Researcher: The surface this nanobody covers combines a helical stretch, several strands and the loops beside them. It belongs to a DUF4258 domain-containing protein from Bacillota, and both chains are numbered sequentially, without an antibody numbering scheme.

The target is: MLDKIRECIKEGKWAMTAHARARAGQRKIKDEEVVYALVNGEILENYPDDPRGPSALILGYTEDKRPLHVVCAFDPSGTLLIITVYEPQPPKWVDEKTRG

The starting nanobody is: EVQLVESGGGLVQPGGSLRLSCAASGRTFSIDLMGWFRQAPGKGRELVASIYWEEGYTYYPDSVEGRFTISRDNAKRMVYLQMNSLRAEDTAVYYCAALDDEDFSIDFDYWGQGTQVTVSS

Modelled complex:
Amino acid sequence: MLDKIRECIKEGKWAMTAHARARAGQRKIKDEEVVYALVNGEILENYPDDPRGPSALILGYTEDKRPLHVVCAFDPSGTLLIITVYEPQPPKWVDEKTRG
Amino acid sequence: EVQLVESGGGLVQPGGSLRLSCAASGRTFSIDLMGWFRQAPGKGRELVASIYWEEGYTYYPDSVEGRFTISRDNAKRMVYLQMNSLRAEDTAVYYCAALDDEDFSIDFDYWGQGTQVTVSS
């Protein structure tokens, strides 16, 4: 899955949903920070039963070392869809890898 | 708050078609995803189709095998499910559901009352 995510980024076969764009704007997360986090990230959780289709939570870091959570999936054409993005925060996340 | 009302259910013979409608009202601008679920007697609810409210991207689990098509009309606040080549195993209560865009979730927040679809000879 990570190899496919990186391939989609390299080929420009990705998009943010309207929800993801709104959340990135509200949370002051730039597109380049999302891309950097995805390319250098790791899969933290898988959601095979996501009603959007199978999705995954990616943990990555910005260049200035802030943790980002990026939820993504693939559409039927193989395009990477970024569903949401946020910085993990208490109480839901005790740290960037551990749910509270 | 979002309210959902389904319509279009009924009795149909195998091989027939039905079109379900779902009217959404309230805070519809906050909807991220719409979906159709079904629940057959003695079974859990299962997703049959979903659609992103703004972008229109669709998802269908393998179980419907290309026989169902979800669509939406944002201006009319409507979601539709076109069901073709109906079979007895499609008999179920069909529910419209909406997922709010507040936080990421795989669980739908709002549900309609359901509409019965019966496929019988």
């Amino acid at each position: 899955m990570l190899d496919k995510i990186r391939e989609c980024i390299k080929e420009g076969k990705w998009a943010m949903t309207a929800h993801a764009r709104a959340r990135a704007g509200q949370r002051k997360i730039k597109d380049e920070e999302v891309v950097y986090a995805l390319v250098n990230g790791e899969i933290l959780e898988n959601y095979p039963d996501d009603p959007r289709g199978p999705s995954a939570l990616i943990l990555g870091y910005t260049e200035d070392k802030r943790p980002l959570h990026v939820v993504c999936a693939f559409d039927p054409s193989g395009t990477l869809l970024i569903i949401t993005v946020y910085e993990p925060q208490p109480p839901k996340w005790v740290d960037e890898k551990t749910r509270g | 708050e979002v309210q959902l009302v389904e319509s279009g259910g009924g009795l149909v013979q195998p091989g027939g078609s039905l079109r379900l409608s779902c009217a959404a009202s309230g805070r519809t601008f906050s909807i991220d995803l719409m979906g159709w679920f079904r629940q057959a007697p003695g079974k859990g609810r299962e997703l049959v189709a979903s659609i992103y409210w703004e972008e229109g991207y669709t998802y269908y689990p393998d179980s419907v095998e290309g026989r169902f098509t979800i669509s939406r009309d944002n201006a009319k606040r409507m979601v539709y499910l076109q069901m073709n080549s109906l079979r007895a195993e499609d008999t179920a209560v069909y529910y419209c559901a909406a997922l709010d865009d507040e936080d990421f979730s795989i669980d739908f927040d709002y549900w309609g009352q359901g509409t019965q679809v019966t496929v019988s000879s």

Modeller: Every structure and outcome here is computed, with the predicted interface judged in place of any measurement. All three CDRs reach the target, and the framework adds a contact. Each variant is compared with the template, meaning the best design so far.

Researcher: If the binder carries E55L in CDR2, how does it fare against the template?

Modeller: Likely far worse. E55 lies against target T17 and A18 and hydrogen bonds to the backbone of A18. With leucine, the complex has no reliable predicted arrangement. A hydrocarbon side chain cannot form that bond, which may explain the loss. E55 stays.

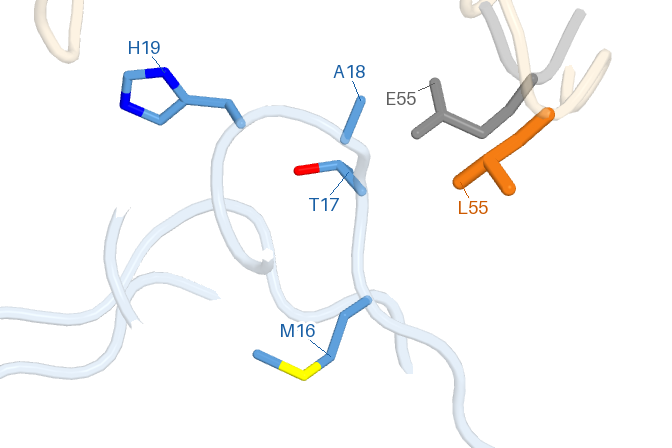
E55L is shown beside target M16, T17, A18 and H19, with the old side chain gray, the new one orange and target residues blue. In every panel, a dashed line is a polar contact in that particular model; the text follows the consensus of the predictions, so the two can differ.

Researcher: Does L33I, in CDR1, reduce affinity?

Modeller: No, predicted affinity stays about the same. L33 rests on target P51 and R52, while isoleucine reaches only R52. The similarly sized hydrophobic side chain seems an adequate stand-in, but brings no gain, so the template keeps leucine.

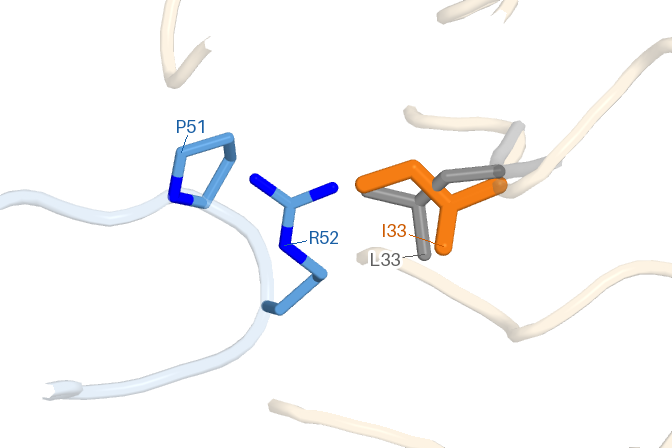
L33I is shown with target P51 and R52.

Researcher: Does S105Q in CDR3 tighten or loosen the complex?

Modeller: Neither; the modelled complex is about as tight. S105 hydrogen bonds to target R52 through its own backbone, and glutamine does likewise. A main-chain bond can survive a change of side chain, which probably explains the tolerance. The substitution is not kept.

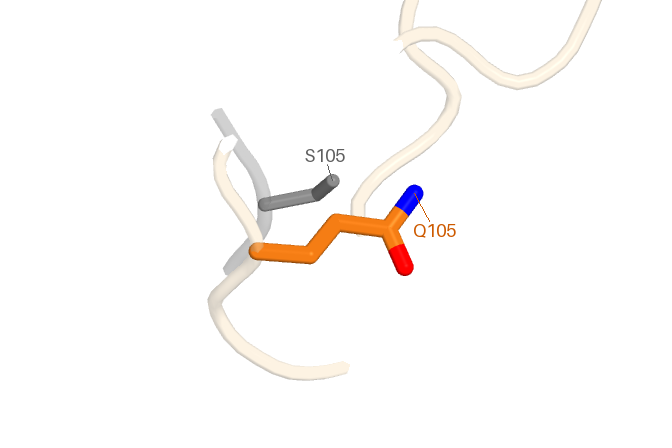
S105Q is shown, with no target residue near enough to draw.

Researcher: Is binding improved by E55R together with Y59K, both in CDR2?

Modeller: No, predicted binding declines sharply. In the template, E55 bonds to the backbone of target A18, and Y59 lies along target R52, G53 and P54. The variant cannot be placed with confidence. It removes a carboxylate and an aromatic ring and adds positive charge near an arginine, all plausible causes, but neither substitution can be blamed alone. Both are dropped.

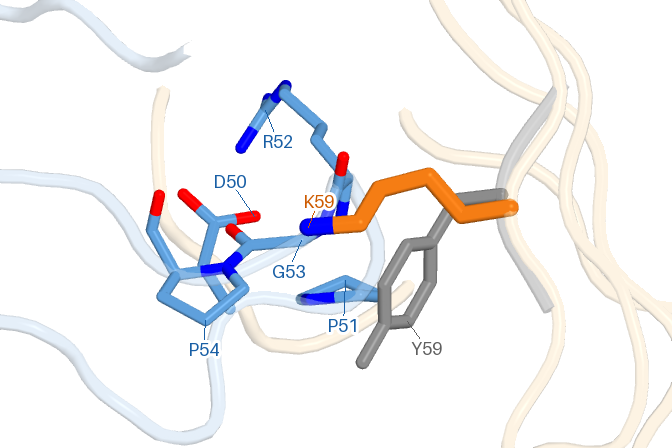
Y59K is shown with target D50, P51, R52, G53 and P54, the variant overlaid on the template's pose.

Researcher: What is the expected effect of S50V in CDR2?

Modeller: It is expected to diminish binding greatly. The binder's S50 hydrogen bonds to the backbone of target P51, and with valine no dependable pose emerges. Valine lacks the hydroxyl and is bulkier, so it may both lose the bond and crowd the target's loop. Serine remains.

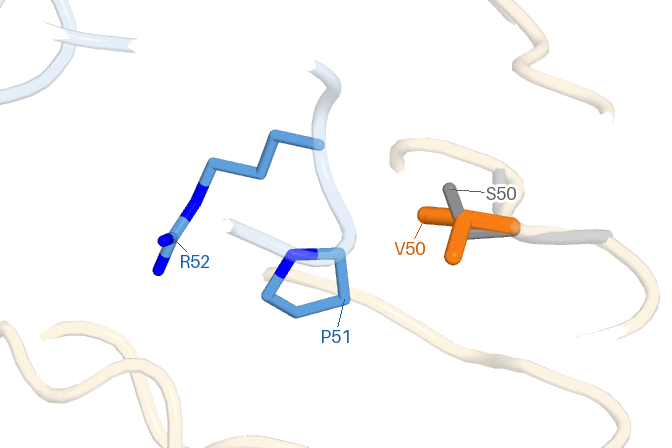
S50V is shown with target P51 and R52, the variant overlaid on the template's pose.

Researcher: How does a binder with D103E in CDR3 compare?

Modeller: Likely on par with the template. D103 only grazes target R23 and R27, whereas the longer glutamate forms a salt bridge with target K92. Exposed charge pairs often gain little because water competes for both partners, and that may apply here. The template is unchanged.

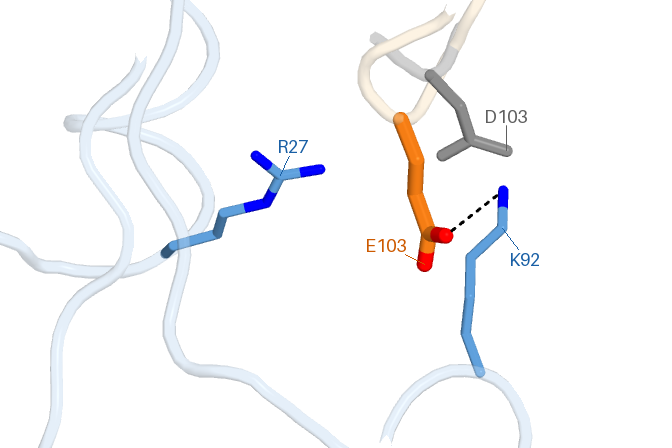
D103E is shown with target R27 and K92.

Researcher: Back in the same loop, does S105N lower affinity?

Modeller: No, it leaves predicted affinity roughly as it is. Asparagine keeps the backbone hydrogen bond to target R52, just as serine and glutamine do. That supports the idea that the main chain does the work here, at least among polar residues. S105 stays.

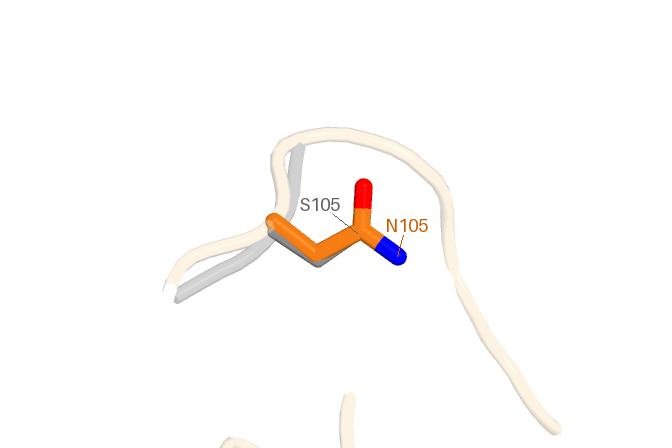
S105N is shown, with no target residue within drawing range.

Researcher: In the model, does Y52H in CDR2 make the complex tighter or looser?

Modeller: Neither, to any clear degree. The binder's Y52 touches target T17 and R52, and the smaller histidine ring keeps only R52. Elsewhere, binder D101 gains a salt bridge with target R23. The changes may offset each other, or both may matter little. Tyrosine is retained.

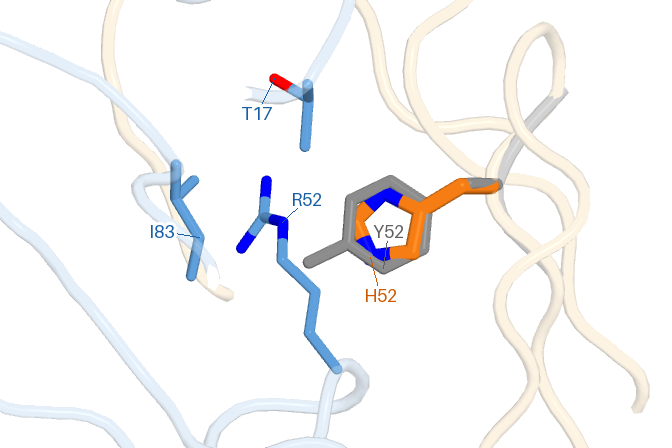
Y52H is shown with target T17, R52 and I83.

Researcher: Does the Y57I variant, also in CDR2, bind better than the template?

Modeller: Yes, predicted binding improves. Tyrosine and isoleucine both sit against target L81. Elsewhere, binder D103 gains a salt bridge with target R27, and binder E55 stops packing against target A18 while keeping its hydrogen bond. A compact aliphatic side chain may fit the leucine better and let the binder settle differently, though that is an inference. This variant becomes the template.

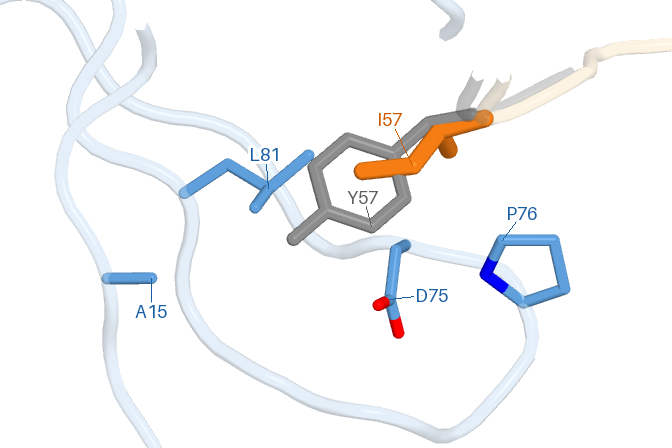
Y57I is shown with target A15, D75, P76 and L81.

Researcher: What should I expect from L33F in CDR1 combined with I106V in CDR3?

Modeller: A large drop in predicted binding. Phenylalanine touches target P51 and R52, as leucine does. I106 contacts target Y47, D50 and P51, but the shorter valine keeps only D50. Binder D32 also loses its salt bridge with target R52 and gains a hydrogen bond to target H19. The larger ring may disturb the arginine, or valine may leave a gap; the pair cannot be separated. Neither is carried forward.

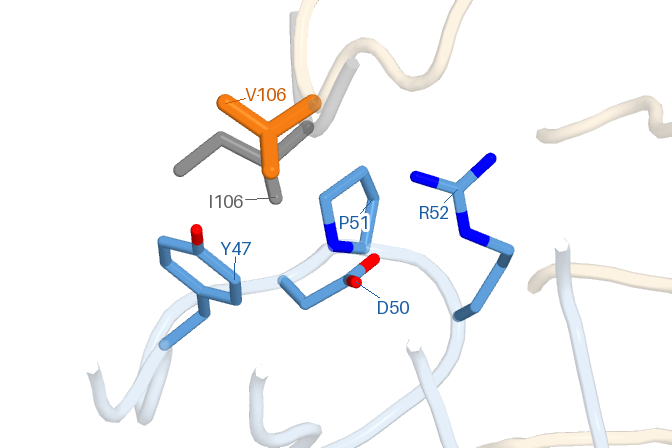
I106V is shown with target Y47, D50, P51 and R52.

Researcher: How would the binder fare with D101T in CDR3?

Modeller: Probably about as well as the template. The backbone of D101 hydrogen bonds to target H19 and R23, and with threonine only the bond to R23 remains. Neither the negative charge nor the bond to H19 appears essential. The template keeps aspartate.

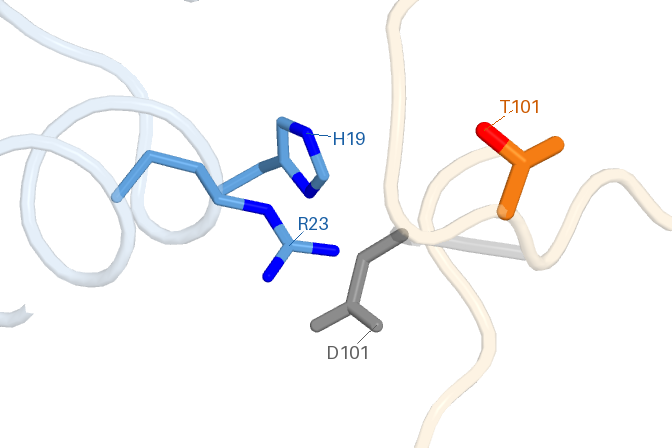
D101T is shown with target H19 and R23.

Researcher: Does D32E in CDR1 cost any affinity?

Modeller: No, it raises predicted affinity. Both acids lie against target H19 and form a salt bridge with target R52, so the contacts alone do not explain the gain. Glutamate's extra methylene might let it reach the arginine with less strain. D32E joins Y57I in the template.

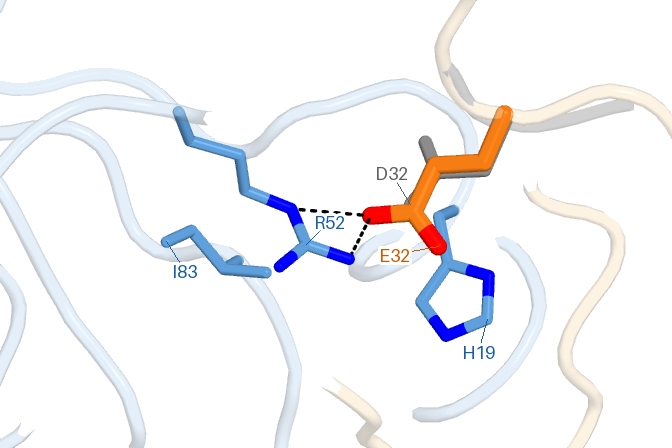
D32E is shown with target H19, R52 and I83.

Researcher: Do E55N in CDR2 and F104T in CDR3 together tighten or loosen the complex?

Modeller: They loosen the modelled complex greatly. In the template, E55 touches target T17 and bonds to the backbone of A18, while F104 nestles among target Y47, R52, V71, I83 and T84. The variant has no trustworthy placement. Threonine is probably too small for that largely hydrophobic patch, and asparagine may be too short to replace the glutamate. Either could be responsible, and both are discarded.

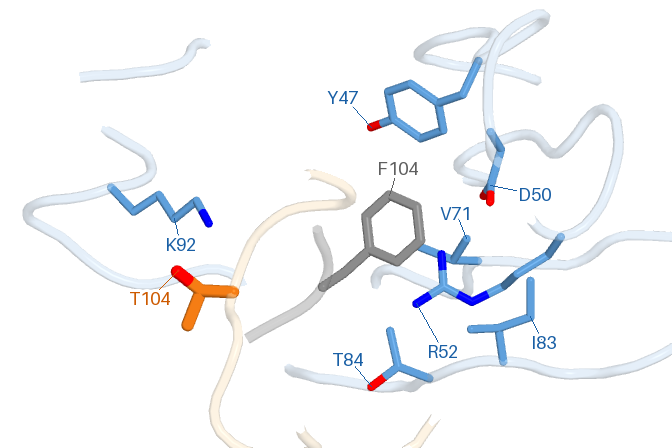
F104T is shown with target Y47, D50, R52, V71, I83, T84 and K92, the variant overlaid on the template's pose.

Researcher: Has binding improved with E54S in CDR2 plus D101H in CDR3?

Modeller: Yes, the prediction is better. E54 rests against target A18, which serine hardly reaches. In this template D101 only brushes target H19 and R23, and so does histidine. These contacts offer no clear reason for the gain. Removing acids from the rim may ease repulsion within an acid-rich binding surface, but neither substitution can be credited separately. Both enter the template.

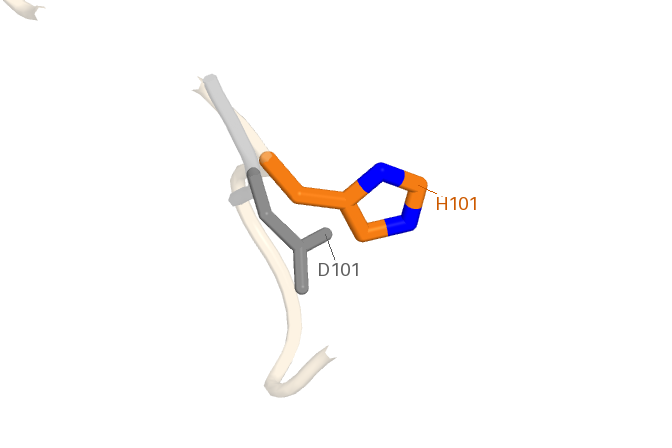
D101H is shown, with no target residue close enough to appear.

Researcher: What effect is E32F in CDR1 expected to have?

Modeller: It should weaken binding severely, according to the model. E32 touches target H19 and pairs with target R52, and with phenylalanine the binder's position becomes uncertain. Aspartate and glutamate can both make that salt bridge, whereas a bulky neutral ring cannot, suggesting that this spot needs an acid. E32 stays.

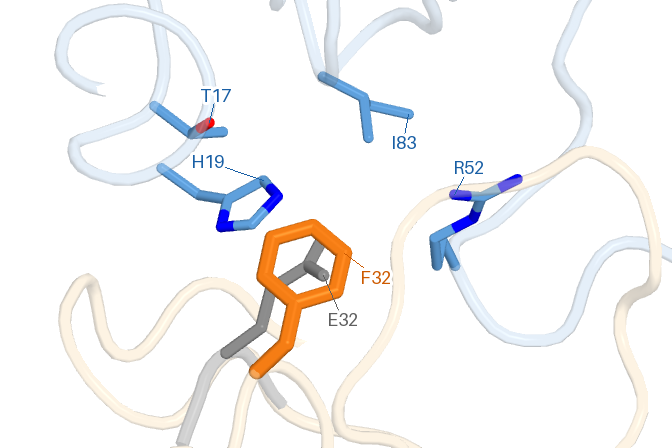
E32F is shown with target T17, H19, R52 and I83.

Researcher: And with S50I in CDR2, how does the binder stand against the template?

Modeller: Likely much worse. Serine's hydrogen bond to the backbone of target P51 is present in the template, but isoleucine, like valine, yields no convincing complex. Both are branched and nonpolar, so these variants cannot tell us whether added bulk or the missing hydroxyl matters more. S50 is kept.

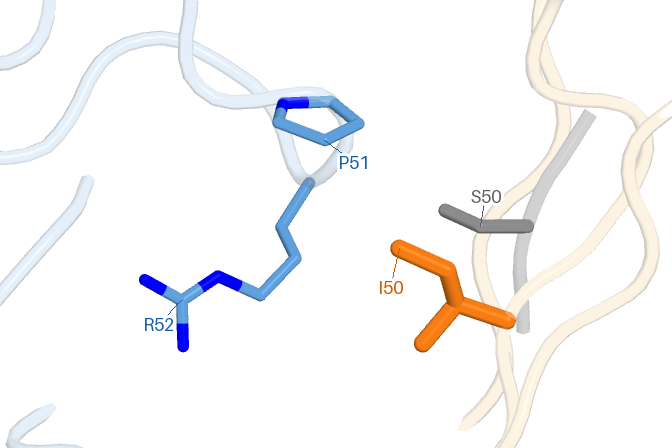
S50I is shown with target P51 and R52, the variant overlaid on the template's pose.

Researcher: Which design is best overall?

Modeller: The one carrying D32E, E54S, Y57I and D101H. It is predicted to bind far better than the starting nanobody, with a confidently modelled interface.

Its sequence is: EVQLVESGGGLVQPGGSLRLSCAASGRTFSIELMGWFRQAPGKGRELVASIYWSEGITYYPDSVEGRFTISRDNAKRMVYLQMNSLRAEDTAVYYCAALDHEDFSIDFDYWGQGTQVTVSS

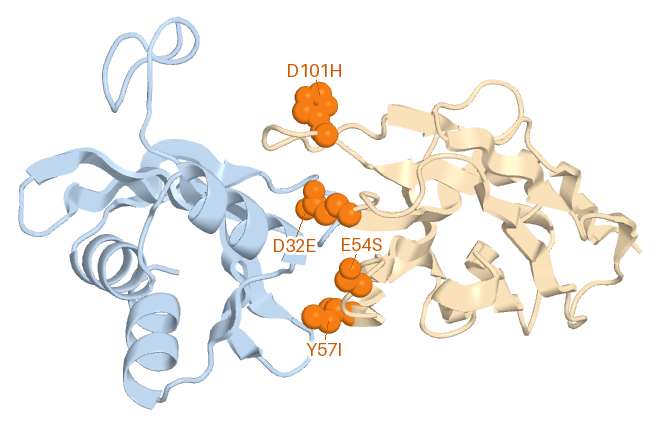
The whole final complex is shown with the target pale blue, the binder pale orange and side chains that differ from the start as orange spheres.

Researcher: What does this target want from a binder?

Modeller: The predictions favor a close fit around target P51 and R52. That means an acid at binder position 32, preferably glutamate, to pair with the arginine, and a small serine at 50 to bond to the proline's backbone. Binder L33, L47, Y52, Y59, I106 and F108 surround the same loop, and F104 covers the neighboring hydrophobic patch. Keeping Y59, F104 and I106 is prudent, although each is changed only alongside another substitution.

Further out, the models favor glutamate at binder position 55 for the backbone of target A18, and isoleucine at 57, which ends up against target L81 and D75. Serine at 54 and histidine at 101 are favored as a pair. Binder positions 103 and 105 tolerate the similar polar residues tried, as 33 tolerates isoleucine and 52 histidine. Above all, the predictions argue against hydrophobic side chains at 32, 50 and 55, where they displace a salt bridge or a hydrogen bond to the target.